The target is the riboflavin biosynthesis protein RibD from Faecalibaculum rodentium.

Target sequence: MNYETCMKTALQLARRGAAWTAPNPMVGAVIVKNDRVIAEGWHRRCGDLHAEHEALNNCRESCRGATLYVTLEPCCHEGRQPPCTDAILQSGIREVVIGCPDPNPQVSGNGIRILREHGITVRTGVLEQECLAPNQAFFHWIRTGLPFIALKYAMTLDGKTEAASGNSKWITGEKTRAYVHRLRHEYTGILAGIGTVLKDDLMLNCRLPETRDPVRIVCDTNLSMPLNCSLVRSATRCPLIIATCVTDKNRLAAYERAGCRILTCRRKHGHADLRDLMCRLGKMEISSILVEGGSFAASLLEEHLVNRVVACIAPWLFGGELSKSPIGGSGVFNPAEGIVLRNTKMMQMGTDYVIEGDI

Starting minibinder sequence: MSEIEKLLEEVLKAKNEEEIFEVYKKIKEKGIDLEEYLKKEIRKTRENGYEAVNELAFWGAVELYYFIKYEKGL

In silico complex, binder last:
């Protein structure tokens, strides 16, 4: 077996953790001895064993002299679990093959160094770009302390998010809607403005009890959300964070008693200070946020907070000179001021097209 | 594709709450335990990823379960 084939297997295992591992990364591991896979592991969900520990625990024969393939550099610090480097050293593994290094520059390379100092052969960079890609949100959050933010919108081919009447249901088809459900499951937080969340939330959001609940984040600058709405009434079952500029303790207390978490924000340009909000959310381990439209899109882009765009485009033409577009705001004065997406990909979803790109 | 999967795919095509509730009624008429079905499908995704399930039916089932249990209290 060659290194790349074994690392591809570890990568496939890593992807099984999607939607379950945040704020931890998706990691996969395989143990190979005598040209045969003798154990597999992946990080199943946040709080479960790391991939290396699971692979070692699943091994039903001696690992002495074996090769461990792992998609991300093994941790070397003690946290809620013993360091993976300690487990590897105790196992008799002779060689460790690593996809990509730890994204934290303060500790990157430490796991590799410890393993090498104890006589283990360490190879790095096997399918490195492929090992980086599944954890883009985790890498961003670790390096910056800010959530990885994807701005998602649905529009017609002529750029309308609603008909002239204001009716916005349903622009995209069922395959696109299923894809958006997957995104909602894979992102730690879902953020929208008060109007958009109330329209959509009647159909959203708590998963079965054994699944990770999304954190619902509502920007409600003036605290206009009704106390008896479905969002507030469900706050004890599915987390709800209300970001507001209102400081009246009596008004805030009513929402807190209902189970909501209040983040009081300074007012900036007529709205909550979005950069401060994102910093605070990152400190709460909300490592990724899906922004589902709303009046914030332009402000988030102006603040350089958006990392990815997901544009869902239906083959309709609505027209309407005054009908809403997906971003809004003042717009750019010249085309050269526009944001050009990188690494763009286009997928067909039934009759819709989904275009994704990085900022 | 199974009969249950065809029904569950309709949830994501539904235009209003009445159409979603009609899917629920049909599932109940066939004697299908939605919660048990969803637990099995969630297990498949945790063990083998989303490729192991019909994703339209899976997310339809999730949305239907949430609608019935938390919005209608059934």
């Amino acid at each position: 077996m060659n290194y790349e084939t074994c690392m591809k297997t570890a990568l496939q295992l890593a992807r099984r953790g999607a939607a379950w591992t945040a704020p931890n990364p998706m990691v996969g591991a395989v143990i190979v001895k005598n040209d045969r896979v003798i154990a597999e592991g992946w990080h199943r969900r946040c709080g479960d064993l790391h991939a290396e520990h699971e692979a070692l625990n699943n091994c039903r024969e001696s690992c002495r002299g074996a090769t461990l393939y792992v998609t991300l550099e093994p941790c070397c610090h003690e946290g809620r679990q013993p360091p993976c480097t300690d487990a590897i050293l105790q196992s008799g593994i002779r060689e460790v093959v690593i996809g990509c290094p730890d994204p934290n520059p303060q500790v990157s390379g430490n796991g590799i160094r410890i393993l090498r100092e104890h006589g283990i052969t360490v190879r790095t960079g096997v399918l490195e770009q492929e090992c980086l890609a599944p954890n883009q949100a985790f890498f961003h959050w670790i390096r910056t302390g800010l959530p990885f933010i994807a701005l998602k919108y649905a529009m017609t081919l002529d750029g309308k998010t609603e008909a002239a009447s204001g009716n916005s249901k349903w622009i995209t088809g069922e395959k696109t809607r299923a894809y958006v459900h997957r995104l909602r499951h894979e992102y730690t937080g879902i953020l929208a403005g008060i109007g958009t969340v109330l329209k959509d939330d009647l159909m959203l959001n708590c998963r079965l009890p054994e699944t990770r609940d999304p954190v619902r984040i509502v920007c409600d600058t003036n605290l206009s959300m009704p106390l008896n709405c479905s969002l507030v009434r469900s706050a004890t079952r599915c987390p709800l964070i209300i970001a507001t500029c209102v400081t009246d303790k009596n008004r805030l207390a009513a929402y807190e008693r209902a189970g909501c978490r209040i983040l009081t924000c300074r007012r900036k340009h007529g709205h909550a200070d979005l950069r401060d909000l994102m910093c605070r959310l990152g400190k709460m381990e909300i490592s990724s946020i899906l922004v589902e439209g709303g009046s914030f899109a332009a402000s988030l882009l102006e603040e350089h907070l958006v990392n990815r765009v997901v544009a869902c485009i239906a083959p309709w033409l609505f027209g309407g000179e005054l009908s809403k577009s997906p971003i809004g705001g003042s717009g750019v004065f010249n085309p050269a001021e526009g944001i050009v997406l990188r690494n763009t990909k286009m997928m067909q979803m039934g009759t819709d097209y989904v275009i994704e790109g990085d900022i | 594709m199974s009969e249950i999967e065809k029904l569950l795919e309709e949830v994501l095509k539904a235009k209003n709450e009445e159409e979603i509730f009609e899917v629920y009624k049909k599932i109940k008429e066939k004697g299908i335990d939605l919660e048990e079905y969803l637990k099995k499908e969630i297990r498949k995704t945790r063990e083998n990823g989303y490729e192991a399930v019909n994703e339209l039916a899976f997310w339809g089932a999730v949305e239907l379960y949430y609608f019935i249990k938390y919005e209608k209290g059934l």

All structures described here, and every gain, loss or lack of change in binding, were computed rather than measured.

The first variant carried Y70N, and its predicted affinity was about the same as that of the starting design. In helix 4 of the binder, Tyr70 had rested against the target's Cys206 and Arg237, whereas the smaller Asn70 only grazed target Met203. Elsewhere, binder Glu63 gained a salt bridge to target Arg177, and binder Tyr66 reached target Arg207. These gains may have offset the loss of the ring. The starting design remained the template, the best design so far and the basis for the next substitution.

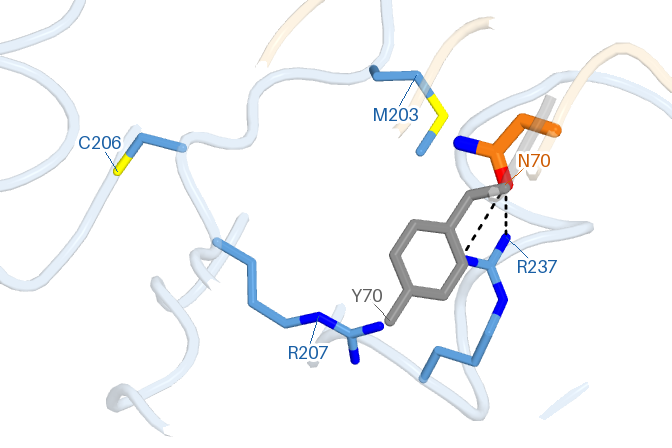
Close-up of Y70N, with the old side chain in gray, the new one in orange, and target residues Met203, Cys206, Arg207 and Arg237 in blue. Only one of the repeated predictions is pictured each time, with dashes for its possible hydrogen bonds; the description keeps to bonds found in a majority of the models.

F67Y left computed binding essentially unchanged. Neither Phe67 nor Tyr67, also in helix 4, kept up a contact with the target, so the added hydroxyl apparently had no partner there. A new contact between binder Val62 and target Cys206 brought no clear benefit, and the substitution was not kept.

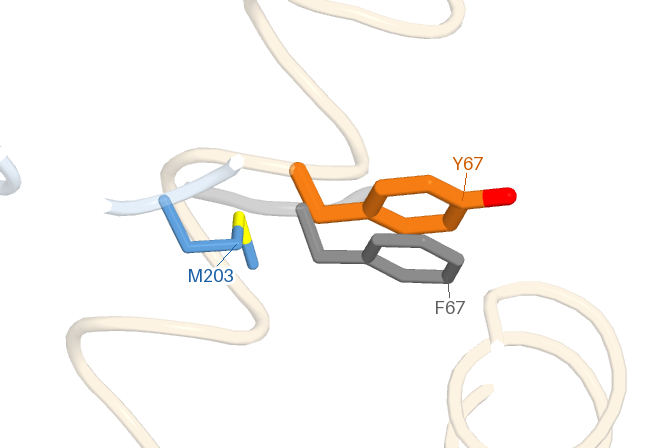
Close-up of F67Y with target Met203.

With Y50R, predicted affinity decreased sharply. Tyr50, in a binder loop, had lain against target Arg182 and hydrogen-bonded to target His185. The variant could not be placed reliably on the target, so its contacts are unknown. Plausibly, an aromatic ring suited the flat guanidinium group and aliphatic stem of Arg182 better than another positive charge did. The template kept Tyr50.

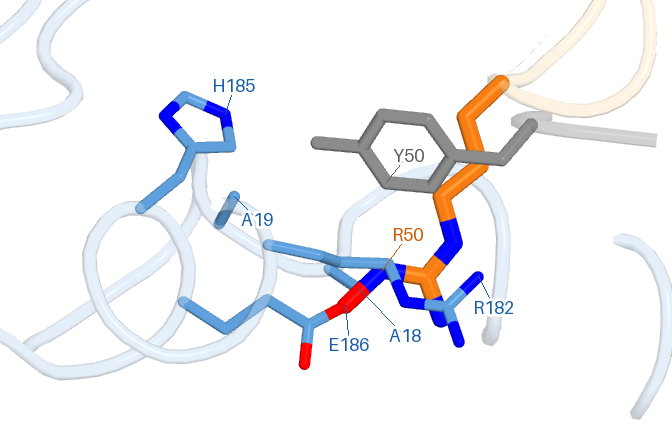
Close-up of Y50R with target Ala18, Ala19, Arg182, His185 and Glu186.

The Y66T variant outperformed the template in silico. The bulky Tyr66 in helix 4 had covered target Met203, Asn205 and Cys206. Thr66 still touched Asn205 and formed a hydrogen bond to the backbone of target Arg207, which suggests that a short side chain with a hydroxyl close to the helix fitted this target loop better.

The binder's Arg46 also gained a hydrogen bond to the backbone of target Arg44, its Trp59 met Cys206, and its Tyr70 made a backbone hydrogen bond with Arg237, although Tyr50 lost its bond to His185. This variant became the template.

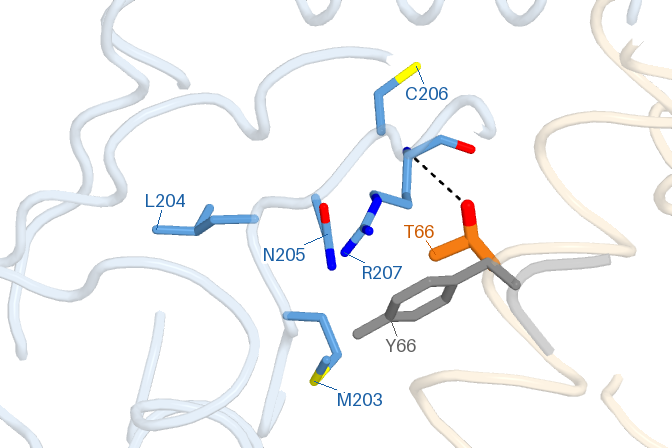
Close-up of Y66T with target Met203, Leu204, Asn205, Cys206 and Arg207.

E9K had no appreciable effect on predicted affinity. Position 9, in binder helix 1, formed no lasting contact with the target as either glutamate or lysine, which probably explains why reversing its charge mattered so little. Glu9 stayed.

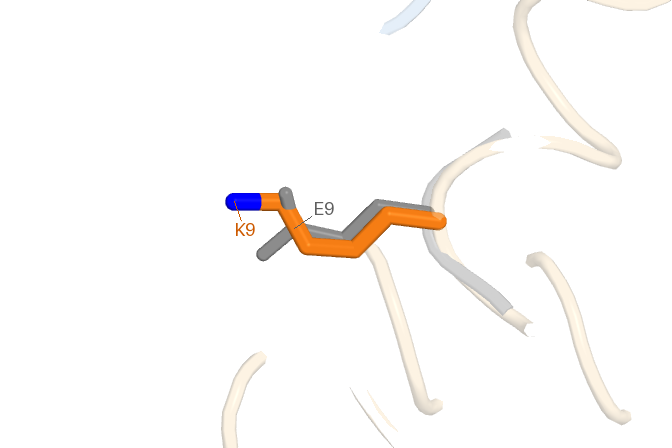
Close-up of E9K, with no target residue near enough to be drawn.

Y70N was then made on the Thr66 template, and computed binding went up by a large margin. In this background, Tyr70 had leaned on target Arg207 and Arg237, with a hydrogen bond to the former and a backbone hydrogen bond with the latter. Asn70 instead sat against target Met203 and hydrogen-bonded to both Asn205 and Arg207, a role that suits a compact amide able to donate and accept. Binder Leu12 and Ala14 picked up contacts with target Arg177, and binder Tyr65 with target Leu208, while binder Trp59 left Cys206 and binder Glu71 left Met203.

The same substitution had been neutral alongside Tyr66, so its value depended on the residue one helical turn away. Perhaps removing that neighboring ring let the short asparagine reach its partners. The variant with both Thr66 and Asn70 became the template.

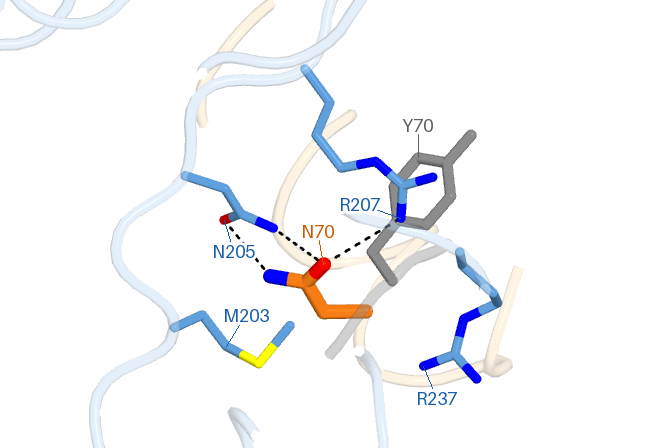
Close-up of Y70N with target Met203, Asn205, Arg207 and Arg237.

Predicted affinity fell steeply with L38F. Leu38, in binder helix 3, had nestled against target Pro209, but Phe38 met Leu208 instead. Binder Ile42 also lost Pro209 while gaining target Thr211, and the salt bridge from binder Lys39 to target Glu210 disappeared. The larger, rigid ring seems to have disturbed the fit of the helix along this loop, even though it was still hydrophobic. Leu38 was retained.

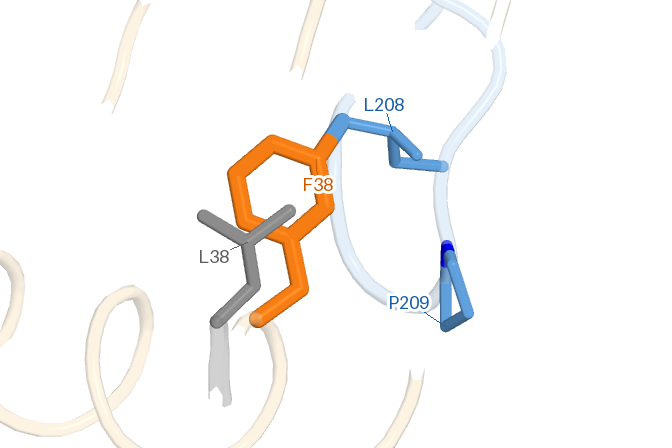
Close-up of L38F with target Leu208 and Pro209.

I42V, a turn further along helix 3, underperformed the template in silico by a wide margin. Ile42 had spanned target Trp20, Leu208 and Pro209, while Val42, one carbon smaller, reached only Trp20. Hydrogen bonds from binder Arg46 to the backbone of target Arg16 and from binder Asn70 to Arg207 were lost too, and Arg46 came close to the like-charged target Arg45. The full length of isoleucine appeared necessary to bridge this nonpolar patch, and the template was unchanged.

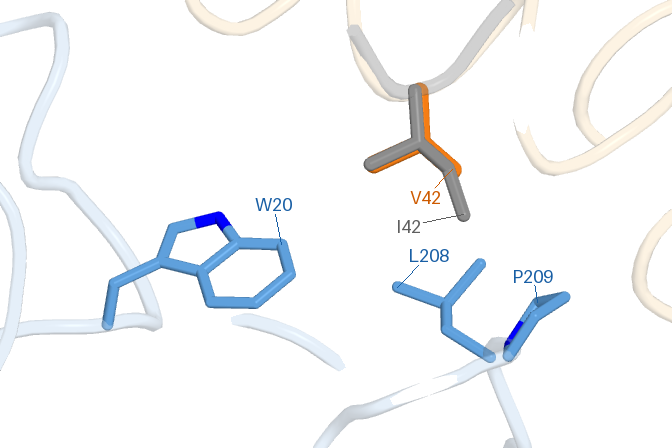
Close-up of I42V with target Trp20, Leu208 and Pro209.

Computed binding held about level with A14M. Ala14, in the loop after binder helix 1, had made a backbone hydrogen bond with target Arg177, whereas Met14 merely brushed Arg177 and Trp170. Binder Leu12 lost its side-chain contact with Arg177, and binder Thr66 its contact with Asn205. The contacts do not show why these losses cost so little. The substitution was not carried forward.

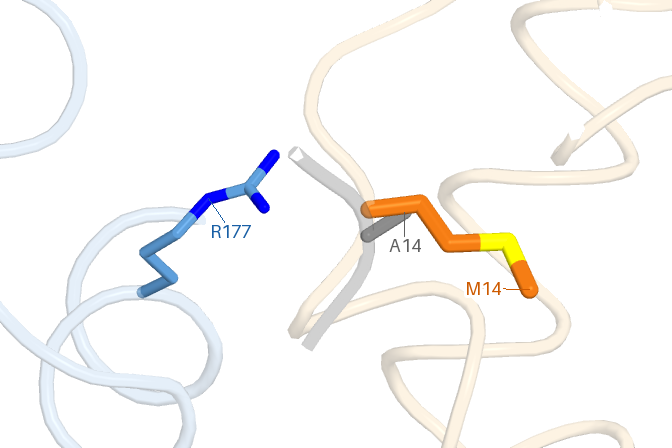
Close-up of A14M with target Arg177.

T66Q brought a large decrease in predicted affinity. Thr66 had fitted against target Asn205 and Arg207 while hydrogen-bonding to the Arg207 backbone, and Gln66 replaced all of this with a hydrogen bond to Asn205. New salt bridges, from binder Arg43 to target Glu210 and from binder Glu51 to target Arg16, did not compensate, and the bridge from Lys39 to Glu210 was lost. Since tyrosine and glutamine each fared worse than threonine, the site probably called for a short side chain as well as polarity. Thr66 stayed.

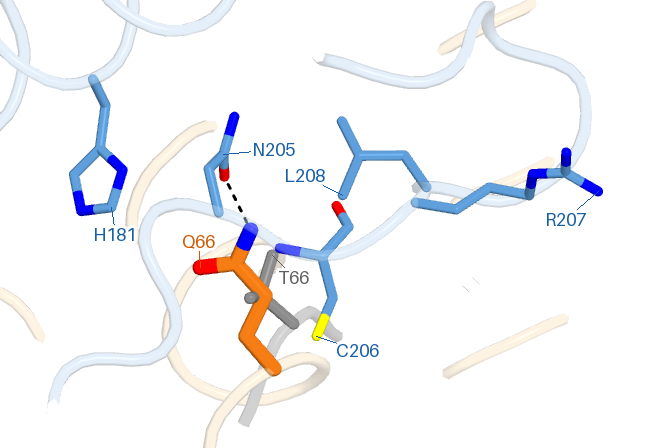
Close-up of T66Q with target His181, Asn205, Cys206, Arg207 and Leu208.

When L12A was introduced in helix 1, computed binding went down. Leu12 had lain across Glu174, Arg177 and Ala178 on a target helix. Ala12 preserved the backbone hydrogen bond with Arg177 but none of that packing, and binder Glu63 lost both its salt bridge to Arg177 and its hydrogen bond to target His181. Leucine may therefore have both covered the nonpolar parts of these residues and steadied the polar contacts nearby. It remained in the template.

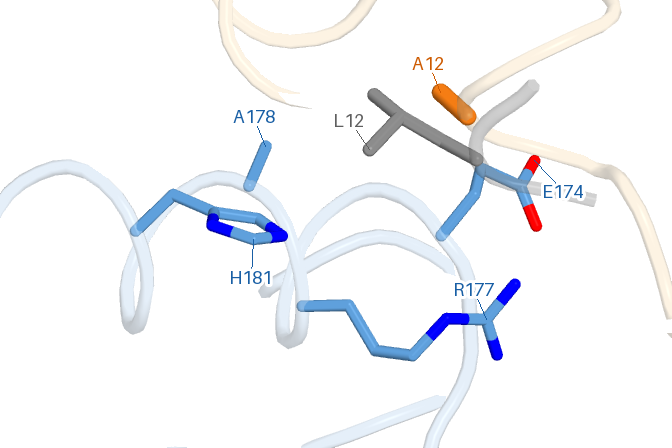
Close-up of L12A with target Glu174, Arg177, Ala178 and His181.

The E35V variant strongly underperformed in silico. Glu35, in binder helix 3, had touched target Pro209, and the shorter Val35 no longer engaged the target. Binder Leu38 lost Pro209 as well, and binder Lys39 lost its close contact with Glu210, although Tyr50 regained its hydrogen bond to His185. Glutamate may have contributed through its reach, or because it favors a helix more than branched valine does. The variant was set aside.

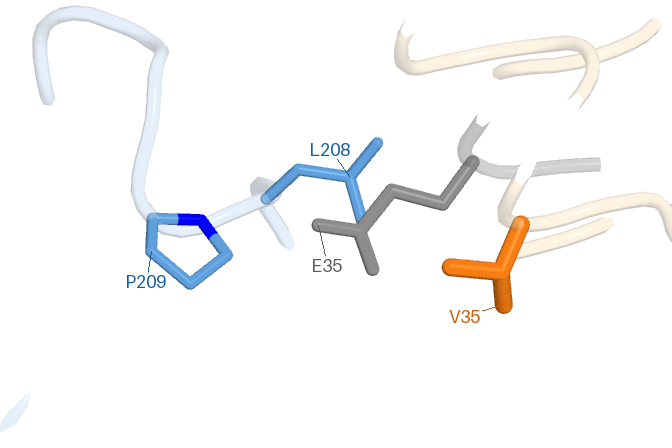
Close-up of E35V with target Leu208 and Pro209.

For K13Y, predicted affinity decreased greatly. Lys13, in binder helix 1, had rested on target Glu174. Tyr13 kept that contact and added a hydrogen bond to the same residue, while the distant bond from binder Asn70 to Arg207 vanished. Losing a positive charge beside the glutamate may have mattered, but the contacts do not fully explain so large a drop. Lys13 was kept.

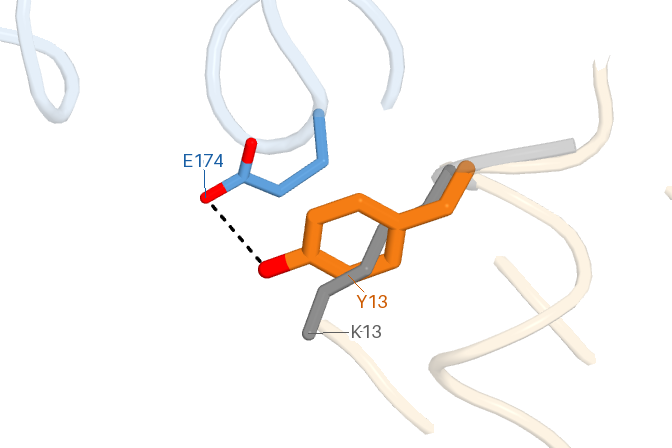
Close-up of K13Y with target Glu174.

W59E sent computed binding far down. Trp59, in binder helix 4, had spread over target Ala178, His181, Arg182 and His185. Glu59 still touched Ala178, His181 and Arg182 and hydrogen-bonded to His185, but binder Leu12 and Ala14 lost contacts with the same target helix. A small carboxylate probably could not replace the broad indole surface, and it would be costly to shield from water even near an arginine. The template retained Trp59.

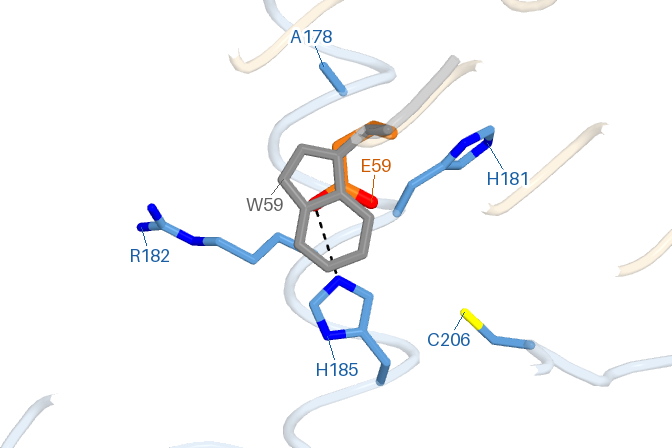
Close-up of W59E with target Ala178, His181, Arg182, His185 and Cys206.

With Y50Q, the design fell far short of the template in silico. The loop residue Tyr50 had lain on target Arg182, whereas Gln50 found no consistent partner. Binder Arg46 and Thr66 also lost their hydrogen bonds to the backbones of target Arg16 and Arg207, respectively. Because neutral glutamine did poorly just as arginine had, the missing aromatic ring was a likelier common cause than charge repulsion. Tyr50 stayed in place.

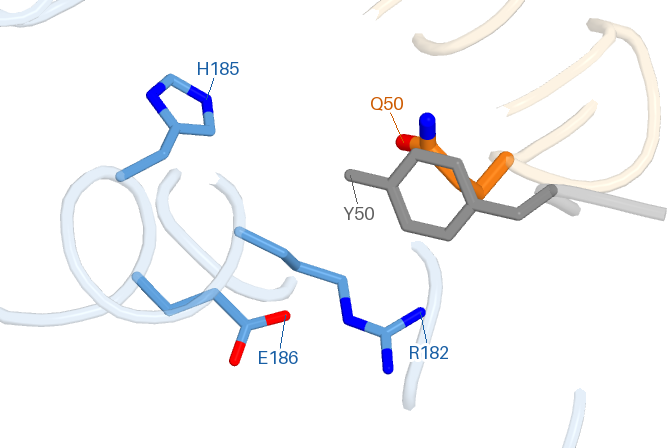
Close-up of Y50Q with target Arg182, His185 and Glu186.

N48Y markedly lowered predicted affinity. Asn48, in binder helix 3, had made no persistent target contact, and Tyr48 only skimmed target Arg16. Binder Glu47 gained a salt bridge to target Arg44, but Arg46 lost its bond to the Arg16 backbone and approached Arg45, while binder Tyr65 parted from target Leu208. The ring may have shifted the helix, though its own slight contact explains little. The substitution was not adopted.

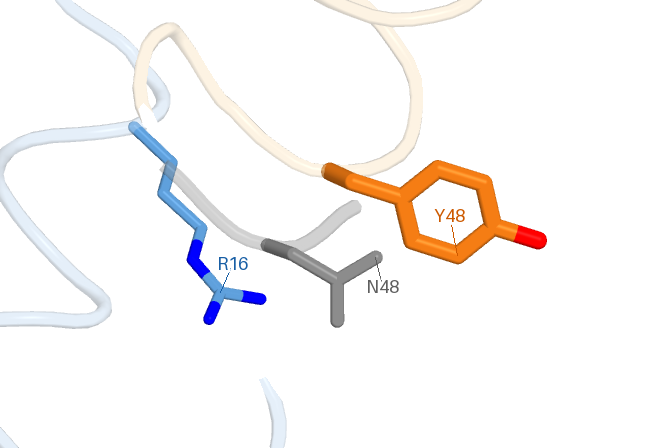
Close-up of N48Y with target Arg16.

The best design overall combined Y66T and Y70N. It far outperformed the starting design in silico, and its interface was predicted with confidence.

Final minibinder sequence: MSEIEKLLEEVLKAKNEEEIFEVYKKIKEKGIDLEEYLKKEIRKTRENGYEAVNELAFWGAVELYTFIKNEKGL

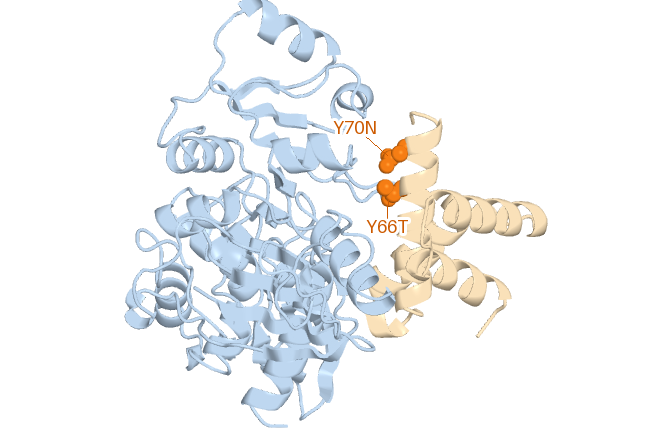
The whole final complex, with the target in pale blue, the binder in pale orange, and the side chains that differ from the start as orange spheres.

Against this target, the predictions favor short polar side chains facing the loop from Met203 to Arg207: threonine at binder position 66 to hydrogen-bond with the Arg207 backbone and, together with it, asparagine at 70 to bond with Asn205 and Arg207. On the target helix from Glu174 to His185, they favor broad aromatic and aliphatic surfaces, namely binder Trp59, Tyr50 and Leu12, with Lys13 beside target Glu174. Binder Glu55 and Glu63 supply modelled salt bridges to target Arg182 and Arg177, though neither was substituted. Around target Trp20, Leu208 and Pro209, the predictions favor closely matched shapes, with leucine at binder position 38, isoleucine at 42 and the long glutamate at 35.

The computed results argue against giving up the rings at binder positions 50 and 59, shortening 12, 35 or 42, enlarging 38 or 66, and placing tyrosine at 13 or 48. Positions 9, 14 and 67 tolerated the substitutions tried but gained nothing from them. An added hydrogen bond or salt bridge was not enough to raise predicted affinity when the surrounding fit was lost.